The starting design is a 71-residue minibinder, modelled against an ACT domain-containing protein from Betaproteobacteria.

Target sequence: MKSIKLITEDKPGAMADIVDLLAGQNINIQKIEGEVVDRFAVFELVVDRLDDAMHLFHQHGMRAVSDDLITIRIPDQPGALARVTRELKDAKLSLRGISTLQRQDGYCFVALSTDDDAVARELLKDVLL

Starting binder: SKIEELKNEAGAIIAQYGEDLYEIFMENVYADDFVDVAMSLANSIAKMTDDQDQLYYLLELIQELDDELRQ

The predicted pose of the binder on its target:
Amino acid sequence: MKSIKLITEDKPGAMADIVDLLAGQNINIQKIEGEVVDRFAVFELVVDRLDDAMHLFHQHGMRAVSDDLITIRIPDQPGALARVTRELKDAKLSLRGISTLQRQDGYCFVALSTDDDAVARELLKDVLL
Amino acid sequence: SKIEELKNEAGAIIAQYGEDLYEIFMENVYADDFVDVAMSLANSIAKMTDDQDQLYYLLELIQELDDELRQ
């Protein structure tokens, strides 16, 4: 079962806004979990209409990815992303996808996938969301 | 200049995968959202090739270019 990982500002009502947005499009929320990472709220959602939900979030300027992607938080400073990609390269991992999710408040949130995500997650555990 | 060198080298790699991708890259080098655009292009290229050495090199060039542009 695939879920959505969504990163937003940590502010009052963030979860309610997500719930209202999905309800307005008749998308059923089967599960929703939230946690705070620094100044950001990270939500994991299971919905009945994954592609529609992804589209809806992107239309509203919200950055969402499938939860089977590796999601990391790194400092938004010179060399931080390059160090991540170098670690993956040195471990001989094949990179299948990489996206910046959000760049705000001194942090960069990145989603990526490889040919061996279990190894990649262990390698990147210090920055893993 | 270092910025021009990095731009031309990354651009040459991107051009191998499509003139459209190259034009998007060159139009956005100095944009506020350069890194987002450049990483989106790299993601598209990752789906077009199995050449991991070239892909990782492109990512290094994008990050070095971003670092130079922030100075």

The binder presents its third and fourth helices. On helix 3, Val35, Asp36, Met39 and Asn43 lie along the target's strand residues, including Ile98, Thr100 and Arg103. Helix 4 runs from Gln52, beside the target's Leu93 to Leu95 loop, across a target helix to Asp67 and Arg70, which meet the target's Asp76 to Gly79 loop.

Nothing here is measured in a lab: structures and outcomes are all computed. Each round makes one substitution in the current lead, the best design so far, and is judged against it.

Round 1. If we make Q52Y, do we lose predicted affinity?

Prediction: Yes, it falls sharply. Binder Gln52 rests against target Ser94 and hydrogen-bonds to the backbone of Leu95. With tyrosine, the complex cannot be modelled reliably. The ring probably cannot reproduce the amide's bond to this loop.

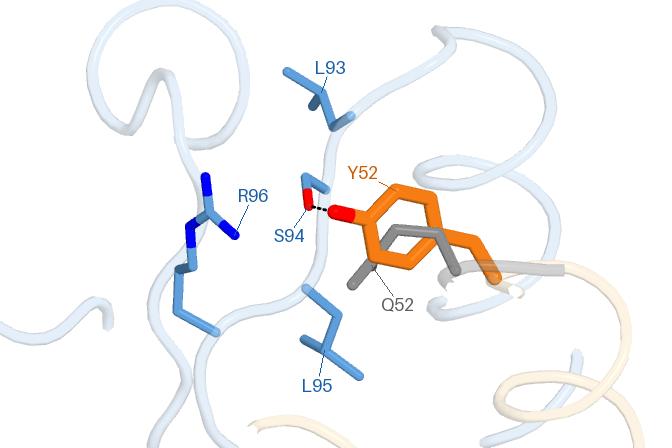
Q52Y beside target Leu93 to Arg96, with the old side chain gray, the new one orange and target residues blue. These views use one predicted model apiece and draw its polar contacts as dashes; the discussion ignores those that don't recur across predictions.

Round 2. A quick check on D66Y: gain, loss, or wash?

Prediction: A wash, so Asp66 stays. On helix 4, aspartate only grazes target Arg103, and tyrosine only brushes Arg103 and Asp76. Binder Asp36 gains a salt bridge to target Arg103, and binder Arg70 escapes that residue's like charge, without net benefit.

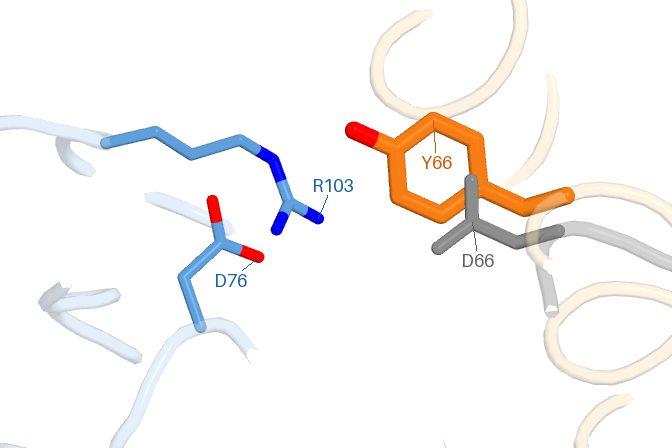
D66Y with target Asp76 and Arg103.

Round 3. For modelled binding, is A46Q an upgrade or a downgrade?

Prediction: Neither; a sideways move that is not kept. On helix 3, glutamine leans on target Arg96, which alanine hardly reaches. Binder Gln63 adds hydrogen bonds to target Ala82 and Thr85, but binder Met39 loses its packing, so the changes may cancel.

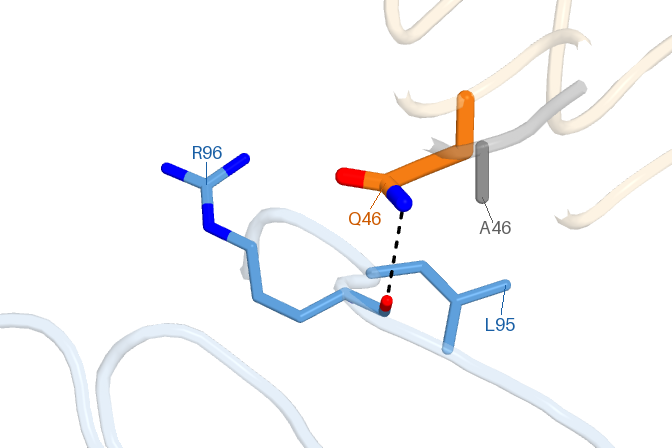
A46Q with target Leu95 and Arg96.

Round 4. Is Q52V expected to enhance binding?

Prediction: No, it reduces binding, and the binder's placement becomes uncertain. Valine cannot make glutamine's hydrogen bond to the target's Leu95 backbone. Since a small residue also does worse here, bulk alone is unlikely to be the trouble.

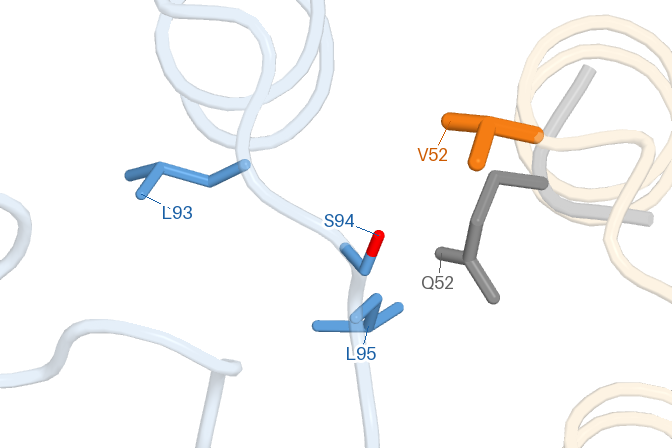
Q52V with target Leu93, Ser94 and Leu95.

Round 5. Does making Q52M cost predicted affinity?

Prediction: Yes, affinity falls, and no dependable bound arrangement emerges. Methionine has roughly glutamine's reach but lacks its amide, which again points to the bond with target Leu95. Gln52 stays.

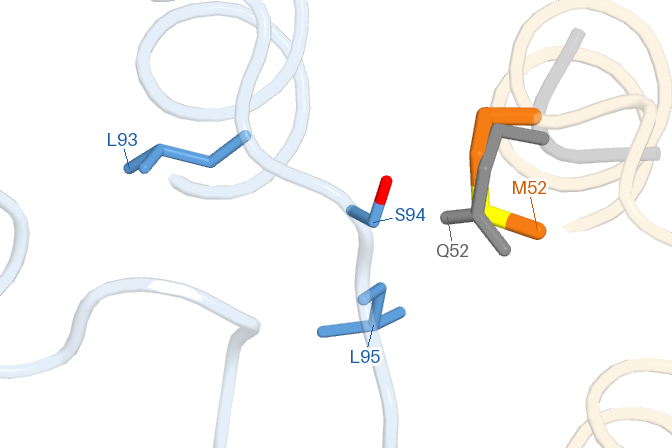
Q52M with target Leu93, Ser94 and Leu95.

Round 6. Is V35L a gain, a loss, or a wash?

Prediction: A gain, and this variant becomes the current lead. Both side chains sit against target Arg103, and binder Gln63 picks up a hydrogen bond to the target's Ala82 backbone. The longer leucine may fit better along arginine's nonpolar stem, though its partner is unchanged.

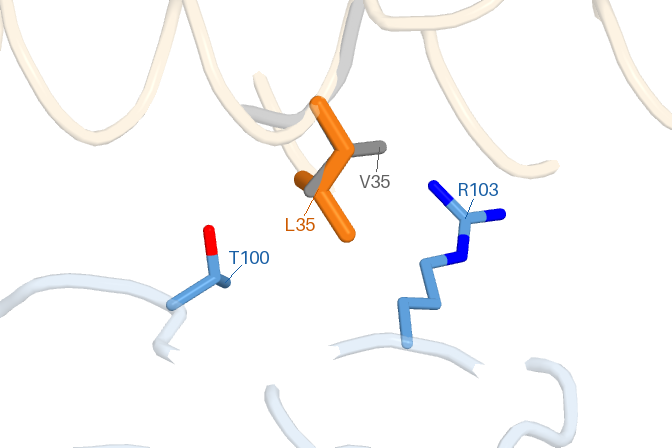
V35L with target Thr100 and Arg103.

Round 7. Is N43L an upgrade or a downgrade for computed binding?

Prediction: A large downgrade. Binder Asn43 touches target Ile98 and hydrogen-bonds to its backbone, whereas the leucine variant has no trustworthy placement. Leucine is similar in size, so the likely cost is leaving the strand's backbone without a polar partner.

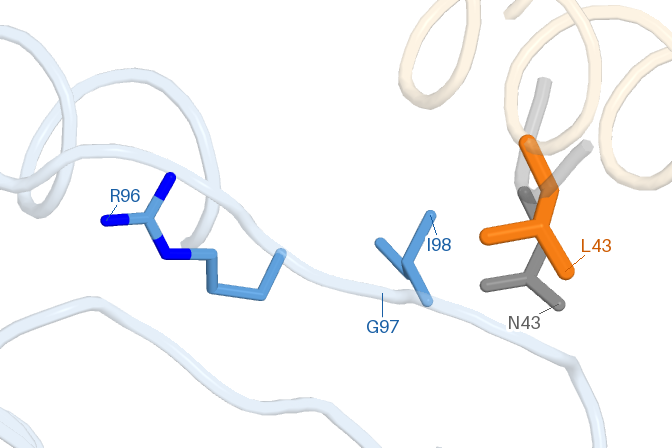
N43L with target Arg96, Gly97 and Ile98.

Round 8. Does Y56K enhance modelled binding?

Prediction: No, it greatly reduces it. Binder Tyr56 nestles among target Thr85, Leu88, Lys89 and Leu95 and hydrogen-bonds to the Leu93 backbone. The variant cannot be placed with confidence. Lysine presumably fills this space poorly while bringing positive charge near target Lys89.

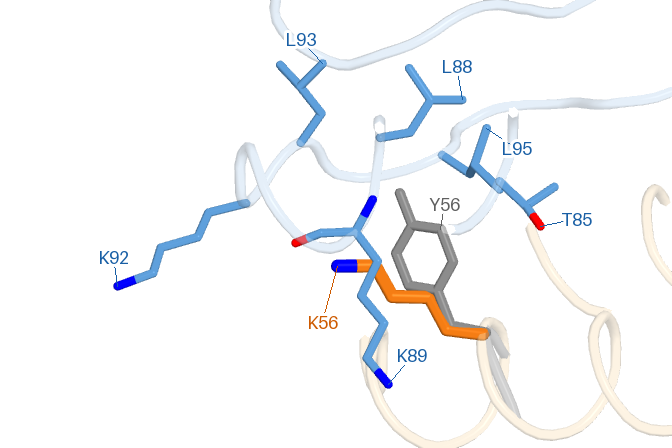
Y56K laid onto the earlier design's pose, with target Thr85, Leu88, Lys89, Leu93 and Leu95.

Round 9. If we make Y56N, is affinity expected to drop?

Prediction: Yes, steeply, and the bound structure is again uncertain. Asparagine is neutral, so charge cannot explain both results at this position. It is probably too short to replace either tyrosine's packing or its bond to target Leu93.

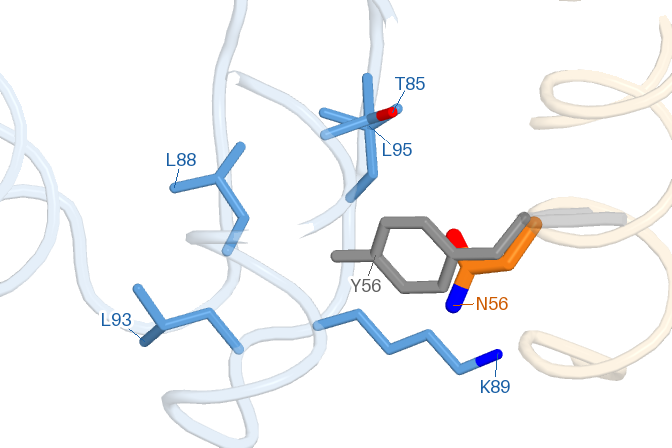
Y56N with target Thr85, Leu88, Lys89, Leu93 and Leu95.

Round 10. A quick check on L59K: gain, loss, or wash?

Prediction: A heavy loss. Binder Leu59, on helix 4, only skims target Thr85, Leu95 and Ile98, yet lysine leaves no reliable model of the complex. Burying a charge in this largely nonpolar patch is a plausible cause.

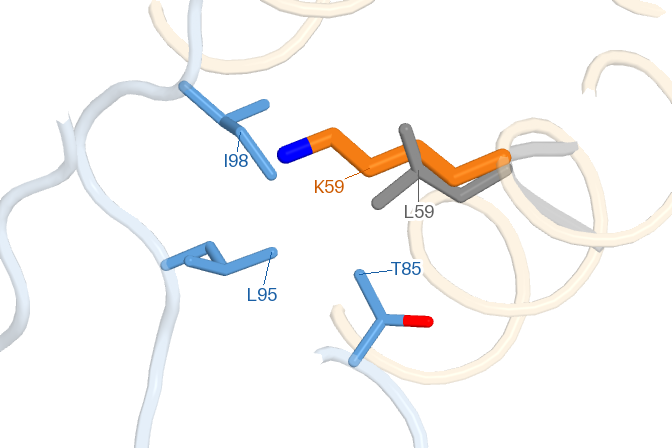
L59K laid onto the earlier design's pose, with target Thr85, Leu95 and Ile98.

Round 11. For predicted binding, is M39L an upgrade or a downgrade?

Prediction: An upgrade, carried forward with Leu35. Methionine contacts target Leu81, Ile98 and Thr100, while leucine settles on Ile98 and Ser99. Binder Asn43 shifts its packing from target Ile98 to Gly97, and binder Gln63 loses its bond to target Ala82. The less flexible leucine may suit the strand better, but the contacts alone do not explain the gain.

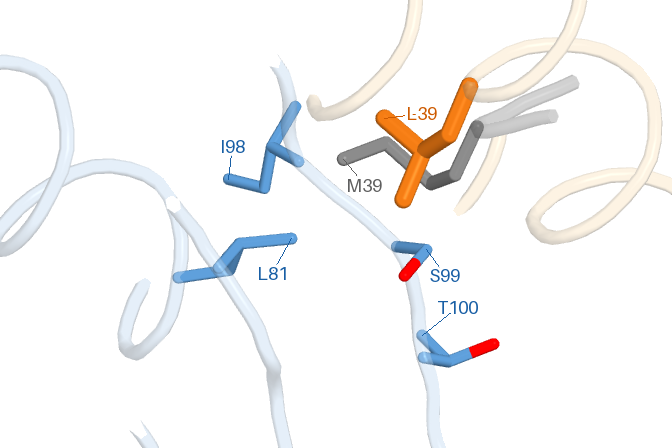
M39L with target Leu81, Ile98, Ser99 and Thr100.

Round 12. Does L59F enhance computed binding?

Prediction: No, it reduces it, so Leu59 stays. Phenylalanine turns light contact with target Leu95 and Ile98 into firm packing, and binder Gln63 regains its bond to target Ala82. These contacts do not account for the loss; the ring may crowd the site.

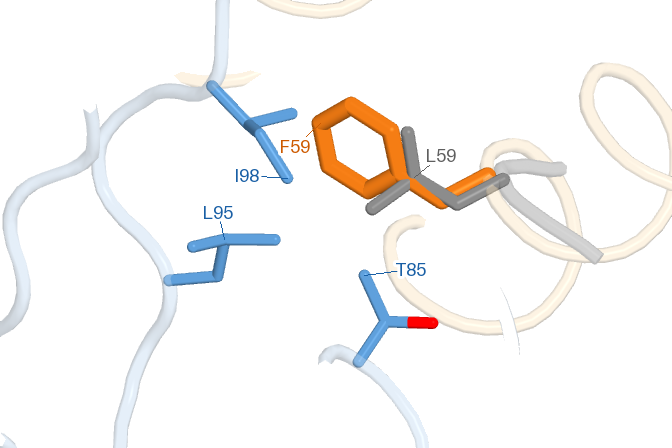
L59F with target Thr85, Leu95 and Ile98.

Round 13. If we make Q63S, do we lose predicted affinity?

Prediction: No, we gain it, and Ser63 joins the current lead. Glutamine lies against target Leu81 and Ala82 and hydrogen-bonds to Thr85. Serine touches Ala82 and bonds to its backbone, while binder Leu59 now presses on target Thr85. A small polar residue may let the helices sit closer.

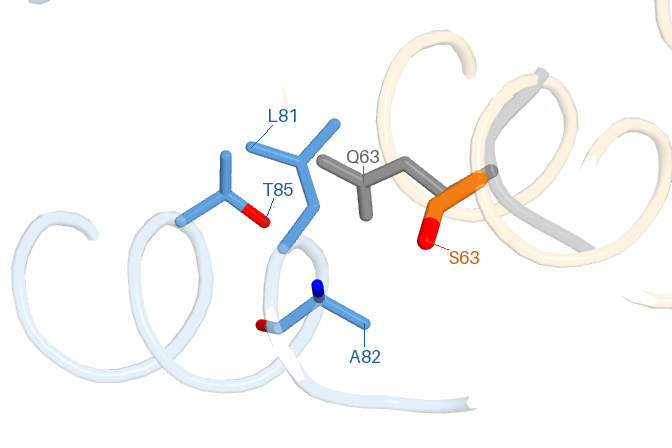
Q63S with target Leu81, Ala82 and Thr85.

Round 14. Does L35Q come out as a gain, a loss, or a wash?

Prediction: A large loss. In the current lead, Leu35 fits against target Leu81, Thr100 and Arg103. Glutamine trades all this for a hydrogen bond to Arg103. Binder Leu59 also loses its packing with target Thr85, and binder Ser63 its hold on target Ala82. Nonpolar contact here appears to help seat helix 4 as well.

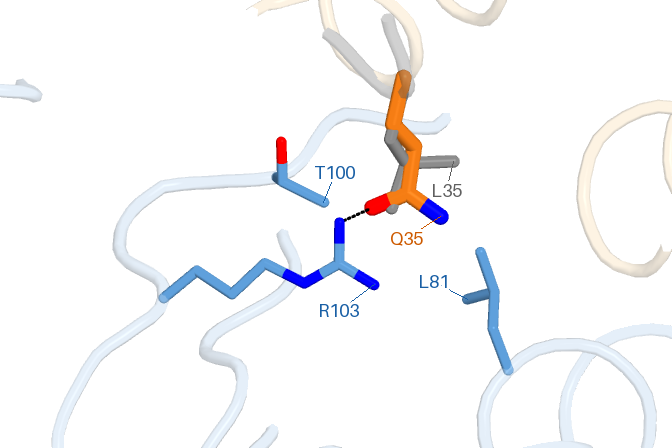
L35Q with target Leu81, Thr100 and Arg103.

Round 15. Is D67Q an upgrade or a downgrade for modelled binding?

Prediction: A severe downgrade. Both residues touch target Pro78, but only aspartate hydrogen-bonds to the Gly79 backbone. Binder Ser63 also loses its contacts with target Ala82. A short carboxylate likely suits the backbone NH in this loop, just ahead of the target helix.

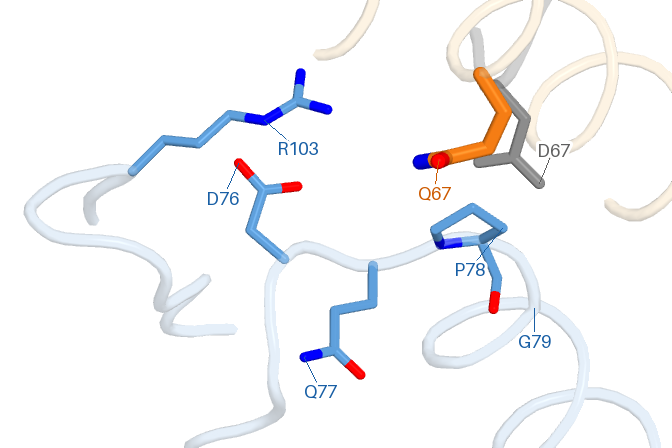
D67Q with target Asp76 to Gly79 and Arg103.

Round 16. Is L39M expected to enhance binding?

Prediction: No, it reduces binding, and Leu39 stays. Methionine gives up target Ser99, keeps Ile98 and recovers Leu81 and Thr100. Among other shifts, binder Leu35 loses contact with target Leu81, so the two binder side chains may compete for space. The preference from round 11 holds with Ser63 present.

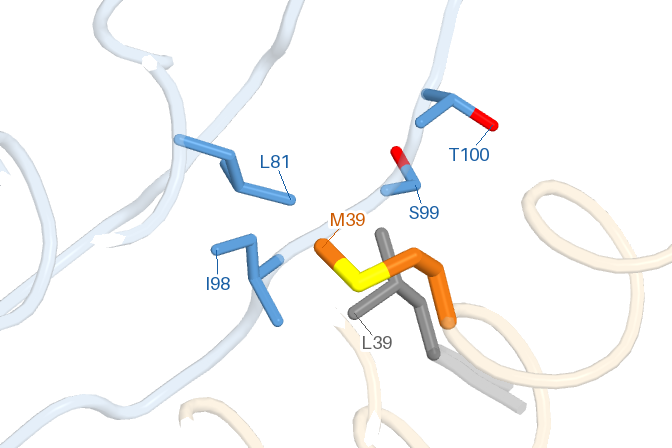
L39M with target Leu81, Ile98, Ser99 and Thr100.

Round 17. Does making S63Y cost predicted affinity?

Prediction: Yes, affinity falls, so Ser63 stays. Tyrosine covers target Leu81, Ala82 and Thr85 and hydrogen-bonds to Thr85, much as glutamine does. Serine's bond to the Ala82 backbone disappears, as does the contact between binder Leu35 and target Leu81. Both larger residues trail serine, suggesting limited room.

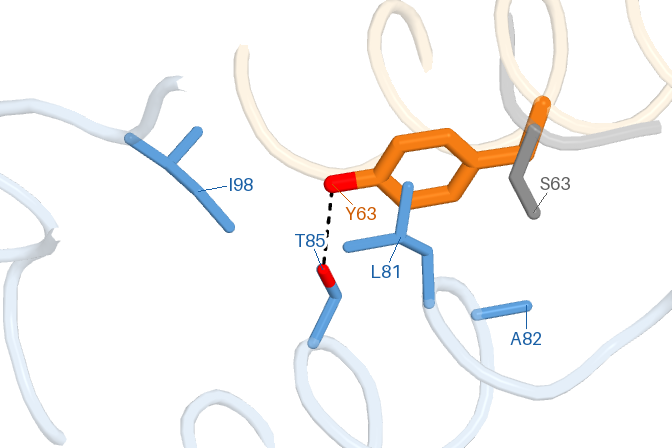
S63Y with target Leu81, Ala82, Thr85 and Ile98.

The best design overall is V35L/M39L/Q63S, which is predicted to bind far better than the start and has a confidently modelled interface.

Final binder: SKIEELKNEAGAIIAQYGEDLYEIFMENVYADDFLDVALSLANSIAKMTDDQDQLYYLLELISELDDELRQ

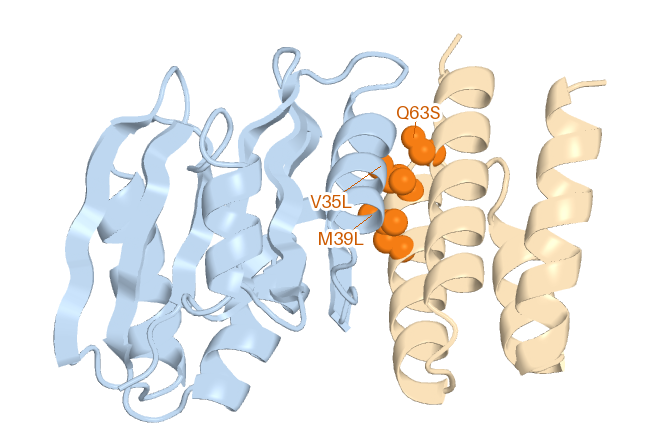
The whole final complex, with the target pale blue, the binder pale orange and side chains that differ from the start as orange spheres.

The predictions favor a binder whose polar side chains reach the target's backbone: Asn43 to target Ile98, Gln52 to Leu95, Tyr56 to Leu93, Ser63 to Ala82 and Asp67 to Gly79. Binder position 56 appears to need its large ring too, whereas position 63 does best when small. Among these anchors, leucines are preferred at binder positions 35 and 39, against the target strand, and at 59, between target Thr85 and Ile98.

Salt bridges complete the modelled interface, joining binder Asp36, Glu60, Asp66 and Arg70 to target Arg63, Arg86, Arg103 and Asp76, respectively. Of these binder positions only 66 is varied, and like position 46 it tolerates the one substitution tried.

The predictions argue against removing the backbone hydrogen bonds, putting a polar residue at binder position 35 or a charge at 59, and using methionine at 39 or aromatic rings at 59 and 63, even when those side chains touch more of the target.